The surface that this nanobody covered on the ribosomal silencing factor RsfS, from Lachnospiraceae, spanned one face of a beta sheet, the loops at its edges and a helical stretch beside it. All structures and outcomes here came from prediction, not measurement, and real binding may differ.

Target sequence: MEKEESRKLAAIAVGALEDKLGRDIKVIEIDEISPLADYFVIATGRNVNQTDAMVEATMEAAEKAGFSPDHIEGHKNGNWTLIDFKGVVVHVFDEEARGFYDLDRIWKDGKQIEPDEL

Starting nanobody: EVQLVESGGGQVETGGSLRLSCQASGSTSSIRLTAWFRQRPGKEREFVATIYIPTGLTTYGSSVKGRFTISRDNAKSTVYLQMNSLKPEDTAVYYCYAALNGGNSWGQGTQVTVSS

The two are predicted to dock like this:
Amino acid sequence: MEKEESRKLAAIAVGALEDKLGRDIKVIEIDEISPLADYFVIATGRNVNQTDAMVEATMEAAEKAGFSPDHIEGHKNGNWTLIDFKGVVVHVFDEEARGFYDLDRIWKDGKQIEPDEL
Amino acid sequence: EVQLVESGGGQVETGGSLRLSCQASGSTSSIRLTAWFRQRPGKEREFVATIYIPTGLTTYGSSVKGRFTISRDNAKSTVYLQMNSLKPEDTAVYYCYAALNGGNSWGQGTQVTVSS
């Protein structure tokens, strides 16, 4: 996947997450710290119903734009879903999981991008 | 429910190599990612490298990218950190970390000392 396609997909994912009222949406450019992906898109939902809706909306919007996930992990486990589109990895957390993992420290060296600048 | 045991630390000269191991035991099927952190003298604990499970996606801290490689042996429930071209500033206690479905776990740490 080319980086320009990854940026387009990241914007699509942000839009879908916002449409489902996702919170704390972050975009991190990671191509300088990872050989395998260009962007992380991270969002939080209030409960399992909202996180499921956010994940489904993201996959549907991506599919309409011609992107299929390579892998999905944790779907229906409720606290952390990972959608791997190769160039873009989308992380959807519930509020408890978002604060529990040390992700800010793990991804600190990535470039944070304001979602509206995509 | 998950125990992490690091090994492979020691003393090495500048430019040398070491391989750290992190062996997981217990409820290892719950592990979503494994990472290495380090704490240099007088500094806060900092991120080194991550591998996601089962996807195999890896990320690295900018100070180690190109020199360090994280990898996994699924059969042994073990994650490795290959450290090449070591520098004195790599001297630190290296910690293994696992993010689980519903929790996390830390190892006890292993000392790496890089002499001039």

Residues are numbered sequentially along each chain, without an antibody numbering scheme. At the start, the binder's CDR1 residues R32 and L33 rested on the target's W80. In CDR2, Y52 lay against the target's F40, L82 and H91, and L57 against L36 and F40. CDR3 met the target around F100 and Y101, while framework phenylalanines covered its I106. Each candidate was made by editing the incumbent, the best design so far, and was compared with it.

For the first candidate, T50S+P54I+L57Y, the predicted binding verdict was unfavorable. All three edits fell in CDR2, where T50 had grazed the target's I106, P54 had rested on H71 and E73, and L57 on L36 and F40. No reliable pose emerged. Tyrosine may have been too bulky for the leucine's site, but the edits could not be separated.

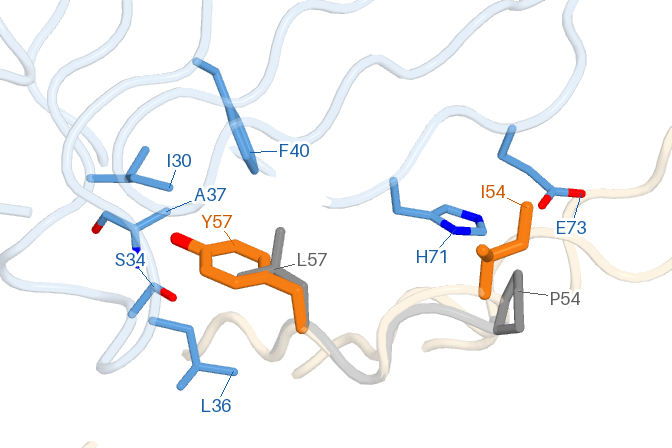
L57Y and P54I laid onto the earlier pose near target L36, F40, H71 and E73, with old side chains gray, new ones orange and target residues blue. Here and below, any dashes link polar atoms that lie close in one sampled model; the description keeps to bonds found in a majority of the models.

In the P54G candidate, the modelled bond with the target was stronger than in the incumbent. Glycine only brushed the target's H71 and E73, where proline had packed, but the binder's R32 gained a salt bridge to E73. Proline restricts the backbone, so removing it may have let the loop settle more comfortably. P54G was carried forward.

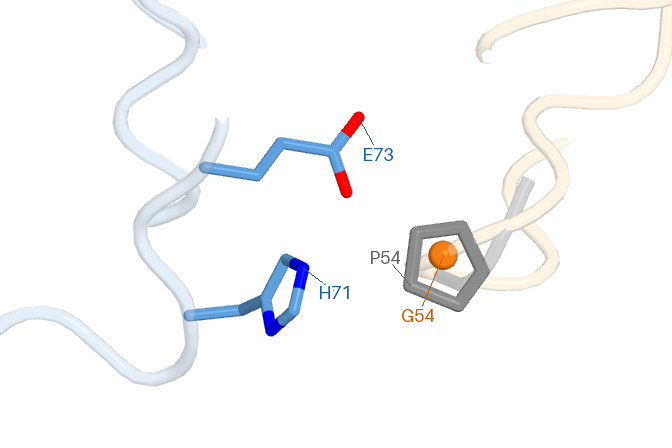
P54G beside target H71 and E73.

Consider T50K+Y52W+G56D. Relative to the incumbent, predicted affinity fell sharply, and no dependable pose was found. These CDR2 edits put charges where the binder had lightly touched the target's hydrophobic I106 and L36, and enlarged the ring seated against F40, L82 and H91. Either burying charge or crowding that seat could have been costly.

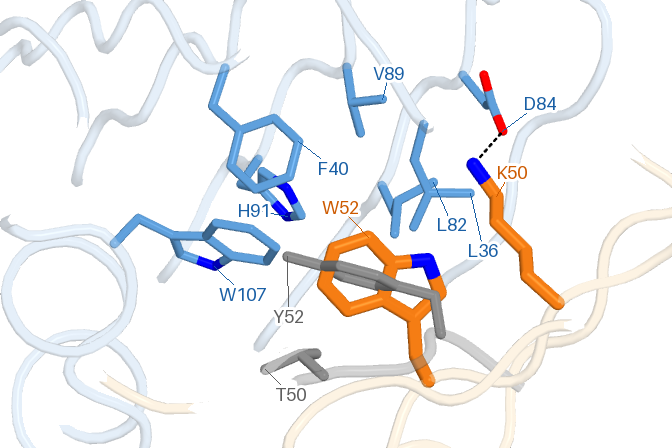
Y52W and T50K with target F40, L82, H91 and W107.

Looking at L33H, the computed verdict was strongly unfavorable. This CDR1 leucine had lain against the target's W80, and with histidine the complex could not be modelled with confidence. The edit stood alone, suggesting that a flat, polar ring was a poor substitute for leucine's branched hydrocarbon there.

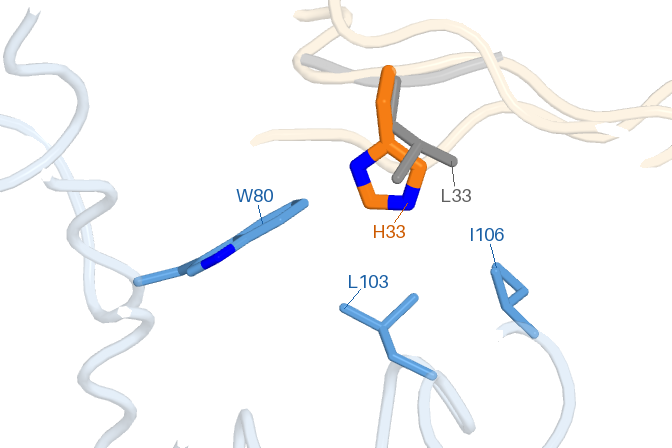
L33H laid onto the earlier pose near target W80, L103 and I106.

With R32I+N101L, the expected bond was far weaker than in the incumbent. The binder's R32 had packed on the target's E73 and W80, paired with the charge of E73 and hydrogen-bonded to the W80 backbone. Its N101, in CDR3, had only skimmed the target's Y101. Neither replacement side chain could form hydrogen bonds, a possible cause, though no trustworthy pose was available to check.

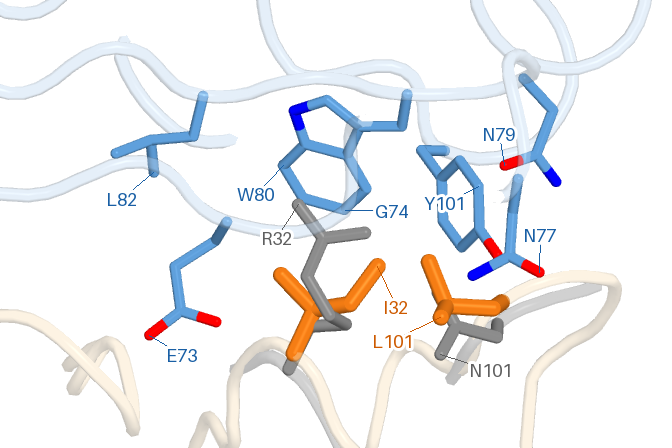
R32I and N101L with target E73, W80 and Y101.

Take G54Y+G56V, both in CDR2. Predicted affinity was neither raised nor lowered appreciably. Tyrosine restored packing against the target's H71 and E73, while valine, like the glycine before it, scarcely reached L36. Added contact brought no evident advantage, and the incumbent stayed.

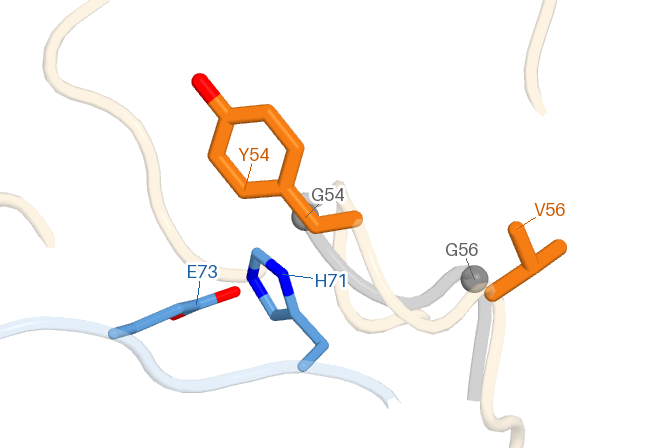
G54Y and G56V near target H71 and E73.

For T34I+G54Y, the modelled verdict was neutral. The binder's position 34, in CDR1, made no lasting target contact with either side chain. Y54 leaned on the target's H71, and the framework residue R45 lost a backbone hydrogen bond to the target's R105. Position 54 again appeared to have room for a large ring without needing one, and neither edit was kept.

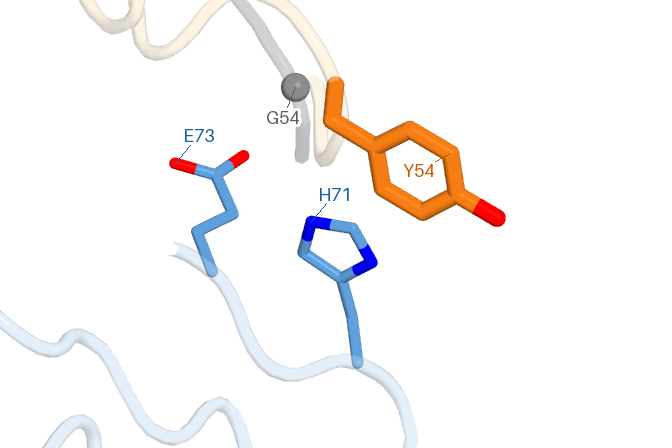
G54Y beside target H71 and E73.

In the T58W+G102Y candidate, the predicted bond was stronger than in the incumbent. In CDR2, W58 kept threonine's backbone hydrogen bond to the target's S34 and added packing on P35 and L36, a nonpolar loop surface suited to a broad ring. In CDR3, Y102 packed on the target's N79 but lacked glycine's backbone hydrogen bond to Y101, which the neighboring N101 now made. The binder's T59 also gained contact with the target's I33. Both edits were carried forward, their separate shares unknown.

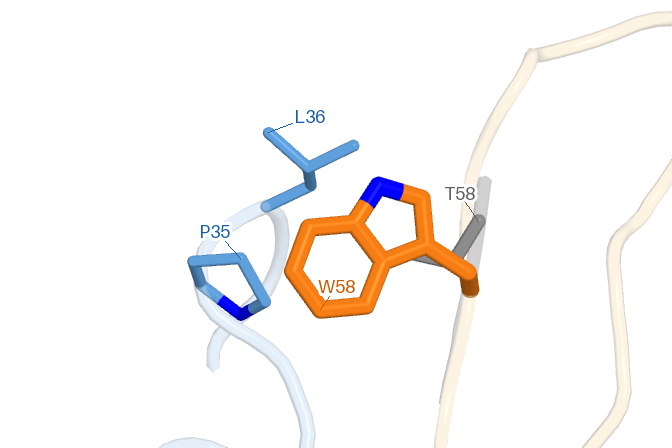
T58W beside target P35 and L36.

Consider R32M. Computed affinity dropped far below the incumbent's. Methionine still lay against the target's E73 and W80, but could form neither the salt bridge nor the hydrogen bond to the W80 backbone. Elsewhere, the binder's Y52 and L57 gained packing on the target's W107, while F37 lost I106, and T59 and Y60 lost I33. In this design, arginine's polar contacts seemed to help hold the wider interface in place.

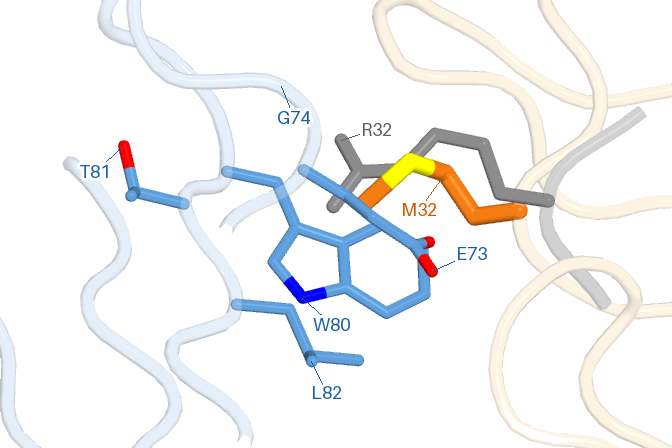
R32M with target E73, W80 and L82.

Looking at L57P, the predicted verdict was heavily unfavorable, and no credible pose remained. Leucine had reached from CDR2 to the target's L36 and F40. Proline has a shorter reach and constrains the backbone, so it may have both vacated that hydrophobic site and distorted the loop.

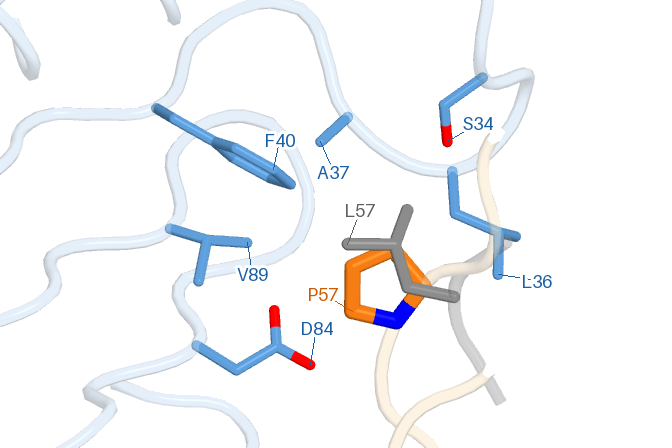
L57P with target L36, A37 and F40.

With T55H+T59F+N104H, the modelled bond was stronger than in the incumbent. In CDR2, T55 had touched the target's H71 and D84, whereas H55 lay against L36, D84, K86 and V89 and hydrogen-bonded to the K86 backbone. F59 kept threonine's contacts with the target's I33 and F40 and extended to S34 and I106, plausibly filling a largely hydrophobic gap. In CDR3, H104 packed on the target's F100 as asparagine had. The framework gave up hydrogen bonds from Y60 to the target's I33 and from the S62 side chain to D109. All three edits were kept, and none could be credited alone.

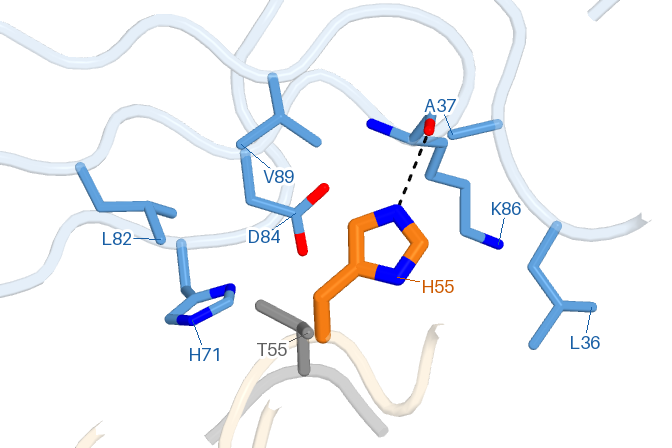
T55H with target L36, D84, K86 and V89.

Take L57V+Y102H. Expected affinity was greatly lowered, with no convincing pose. Valine shortened the binder's reach toward the target's L36 and F40, and histidine replaced the larger CDR3 ring that had lain on N77 and N79. Lost packing at either site might have been responsible.

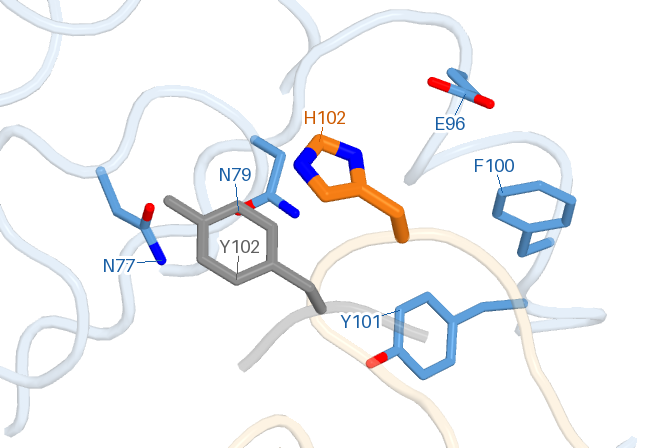
Y102H near target N77, N79 and Y101.

For R32Y+L57E, the computed verdict was strongly unfavorable. Tyrosine could not reproduce arginine's charge pairing with the target's E73, and glutamate brought a negative charge to the nonpolar L36 and F40. Both were plausible penalties, but the pose was too uncertain to show either.

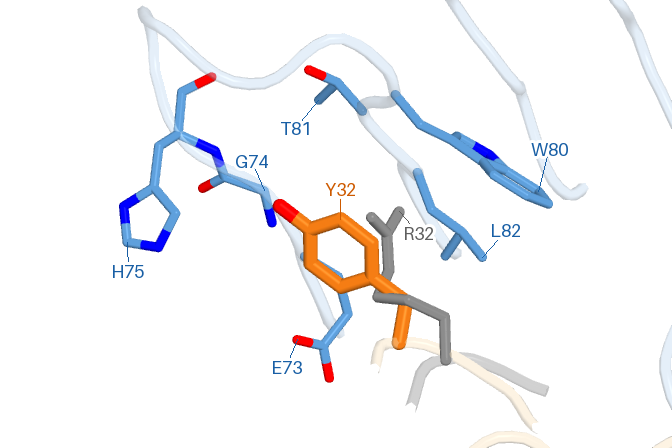
R32Y with target E73, W80 and L82.

In the L33M+F59Y candidate, the predicted bond was much weaker than in the incumbent. M33 only grazed the target's W80 and I106, where leucine had sat firmly on W80. Y59 kept the target's I33 and I106 but left S34 and F40 for W107 and D109, hydrogen-bonding to the backbones of I106 and D109. The binder's Y52 and G54 also gained contacts. The new interactions apparently did not repay the lost hydrophobic packing, although either edit could have been at fault.

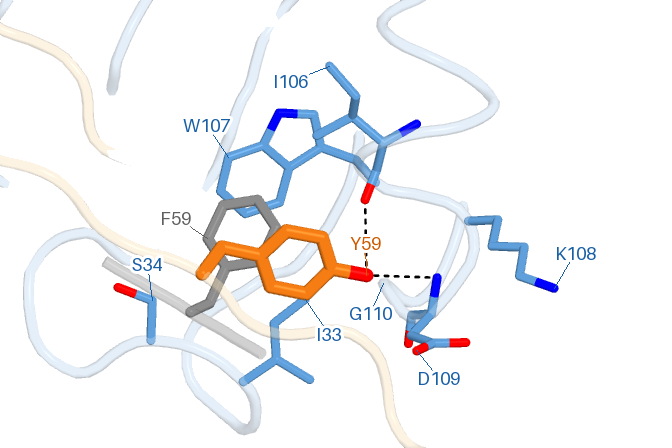
F59Y with target I33, I106, W107 and D109.

Consider R32E+Y52K+L57I. Modelled affinity fell steeply, and no reliable pose was obtained. Glutamate put a like charge near the target's E73. Lysine replaced the ring that had packed on F40, L82 and H91 and hydrogen-bonded to W107, while isoleucine moved the side-chain branch at the contact with L36 and F40. The charge changes looked most disruptive, but neither was tested alone.

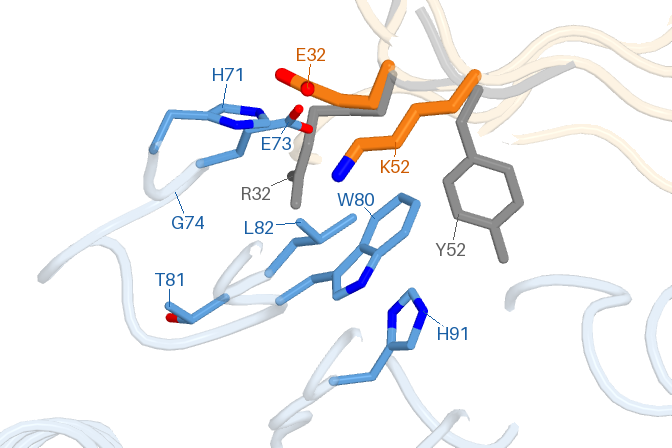
R32E and Y52K laid onto the earlier pose near target E73, W80, L82 and H91.

Looking at R32M+L100Y, the predicted verdict was favorable. M32 again packed on the target's E73 and W80 without arginine's polar bonds, and the binder's Y100 kept leucine's backbone hydrogen bond to the target's Y101. CDR3 rearranged around it. The binder's N101 and G103 lost backbone hydrogen bonds, but N101 now touched the target's G78 and used its side chain to bond to the backbones of N79 and W80.

Asparagine may thus have taken over arginine's job at the W80 backbone. R32M alone had been very costly, but that was before T55H+T59F+N104H, so the reversal could not be assigned to L100Y alone. Both edits were carried forward.

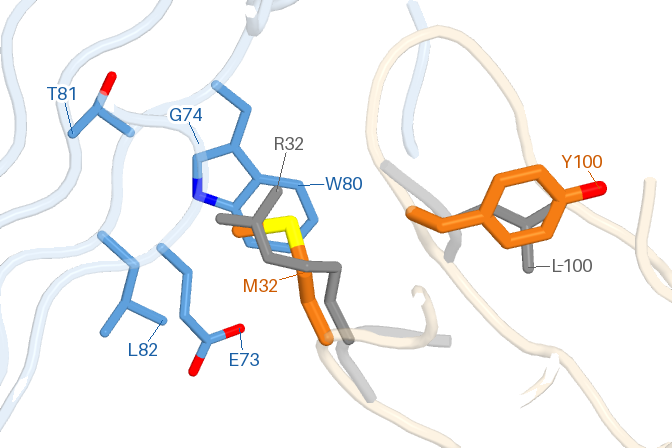
R32M and L100Y, with target E73, W80 and L82 drawn.

With M32I+H55T, the expected bond was weaker than in the incumbent. Isoleucine kept the target's W80 but no longer reached E73. Threonine returned to the target's H71 and D84, giving up histidine's packing on L36 and K86 and its hydrogen bond to the K86 backbone. Shorter reach at either position could have explained the decline.

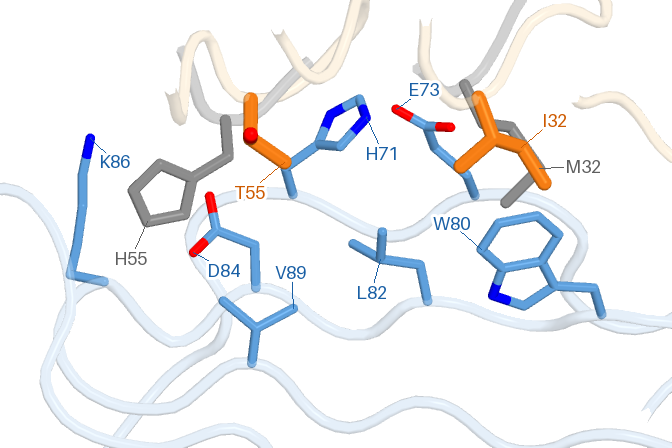
H55T and M32I with target E73, W80, D84 and K86.

Take Y52R+A99G. Predicted affinity was lowered by a wide margin. R52 formed a salt bridge with the target's D84 and packed on H71 and L82, but gave up tyrosine's contacts with F40, H91 and W107. In CDR3, glycine only brushed the target's W80, where alanine had packed on W80 and Y101. The binder's H55 also lost its hold on the target's L36 and the K86 backbone. A new salt bridge and small gains elsewhere seemed poor compensation.

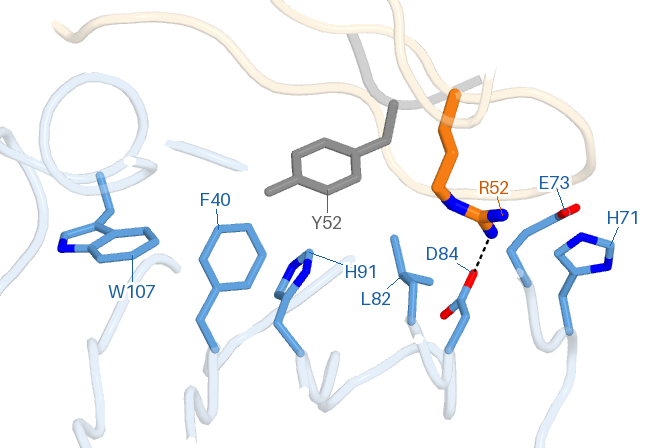
Y52R with target F40, L82, D84 and H91.

For L57G, the computed verdict was strongly unfavorable. Glycine made only glancing contact with the target's L36 and none with F40, and the binder's nearby H55 lost K86. This single edit suggested that leucine both filled a hydrophobic site and supported the surrounding loop.

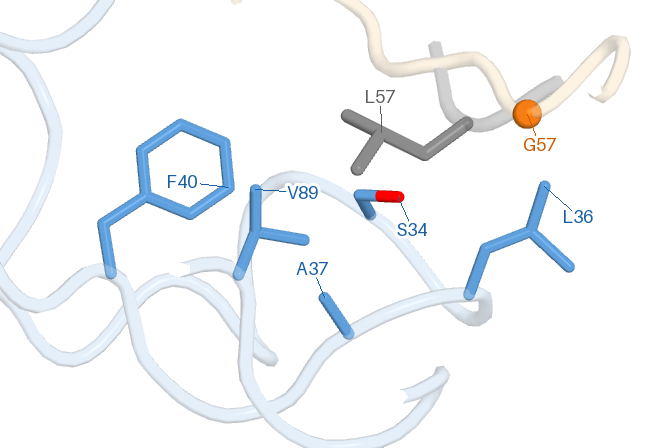
L57G with target L36, A37 and F40.

The best design overall was the incumbent established by R32M+L100Y, which also carried P54G, T58W+G102Y and T55H+T59F+N104H. It was predicted to bind far better than the starting nanobody, with a confidently modelled interface.

Final nanobody: EVQLVESGGGQVETGGSLRLSCQASGSTSSIMLTAWFRQRPGKEREFVATIYIGHGLWFYGSSVKGRFTISRDNAKSTVYLQMNSLKPEDTAVYYCYAAYNYGHSWGQGTQVTVSS

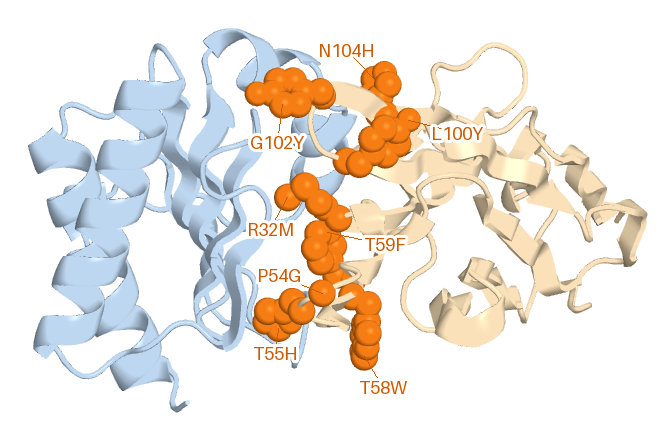
The whole final complex, with the target pale blue, the binder pale orange and side chains that differ from the start as orange spheres.

On this target, the predictions favored a well-fitted hydrophobic core: binder L57 against the target's L36 and F40, Y52 against F40, L82 and H91, and L33 against W80. Every candidate that altered one of these lost ground, with single edits supporting the case at 33 and 57. Around the core, they favored large rings at binder positions 58 and 59 over the target's I33 to L36 loop, histidine at 55 reaching K86, and tyrosines at 100 and 102, although these all arrived in combinations.

Binder position 54 did better as glycine than proline and tolerated tyrosine. Position 32 suited a long side chain spanning the target's E73 and W80, with methionine succeeding only in a later design where the binder's N101 bonded to the W80 backbone. The predictions argued against glycine or proline at 57, histidine at 33 and, less directly, charges in the core or new polar bonds gained at the expense of packing on the target's F40.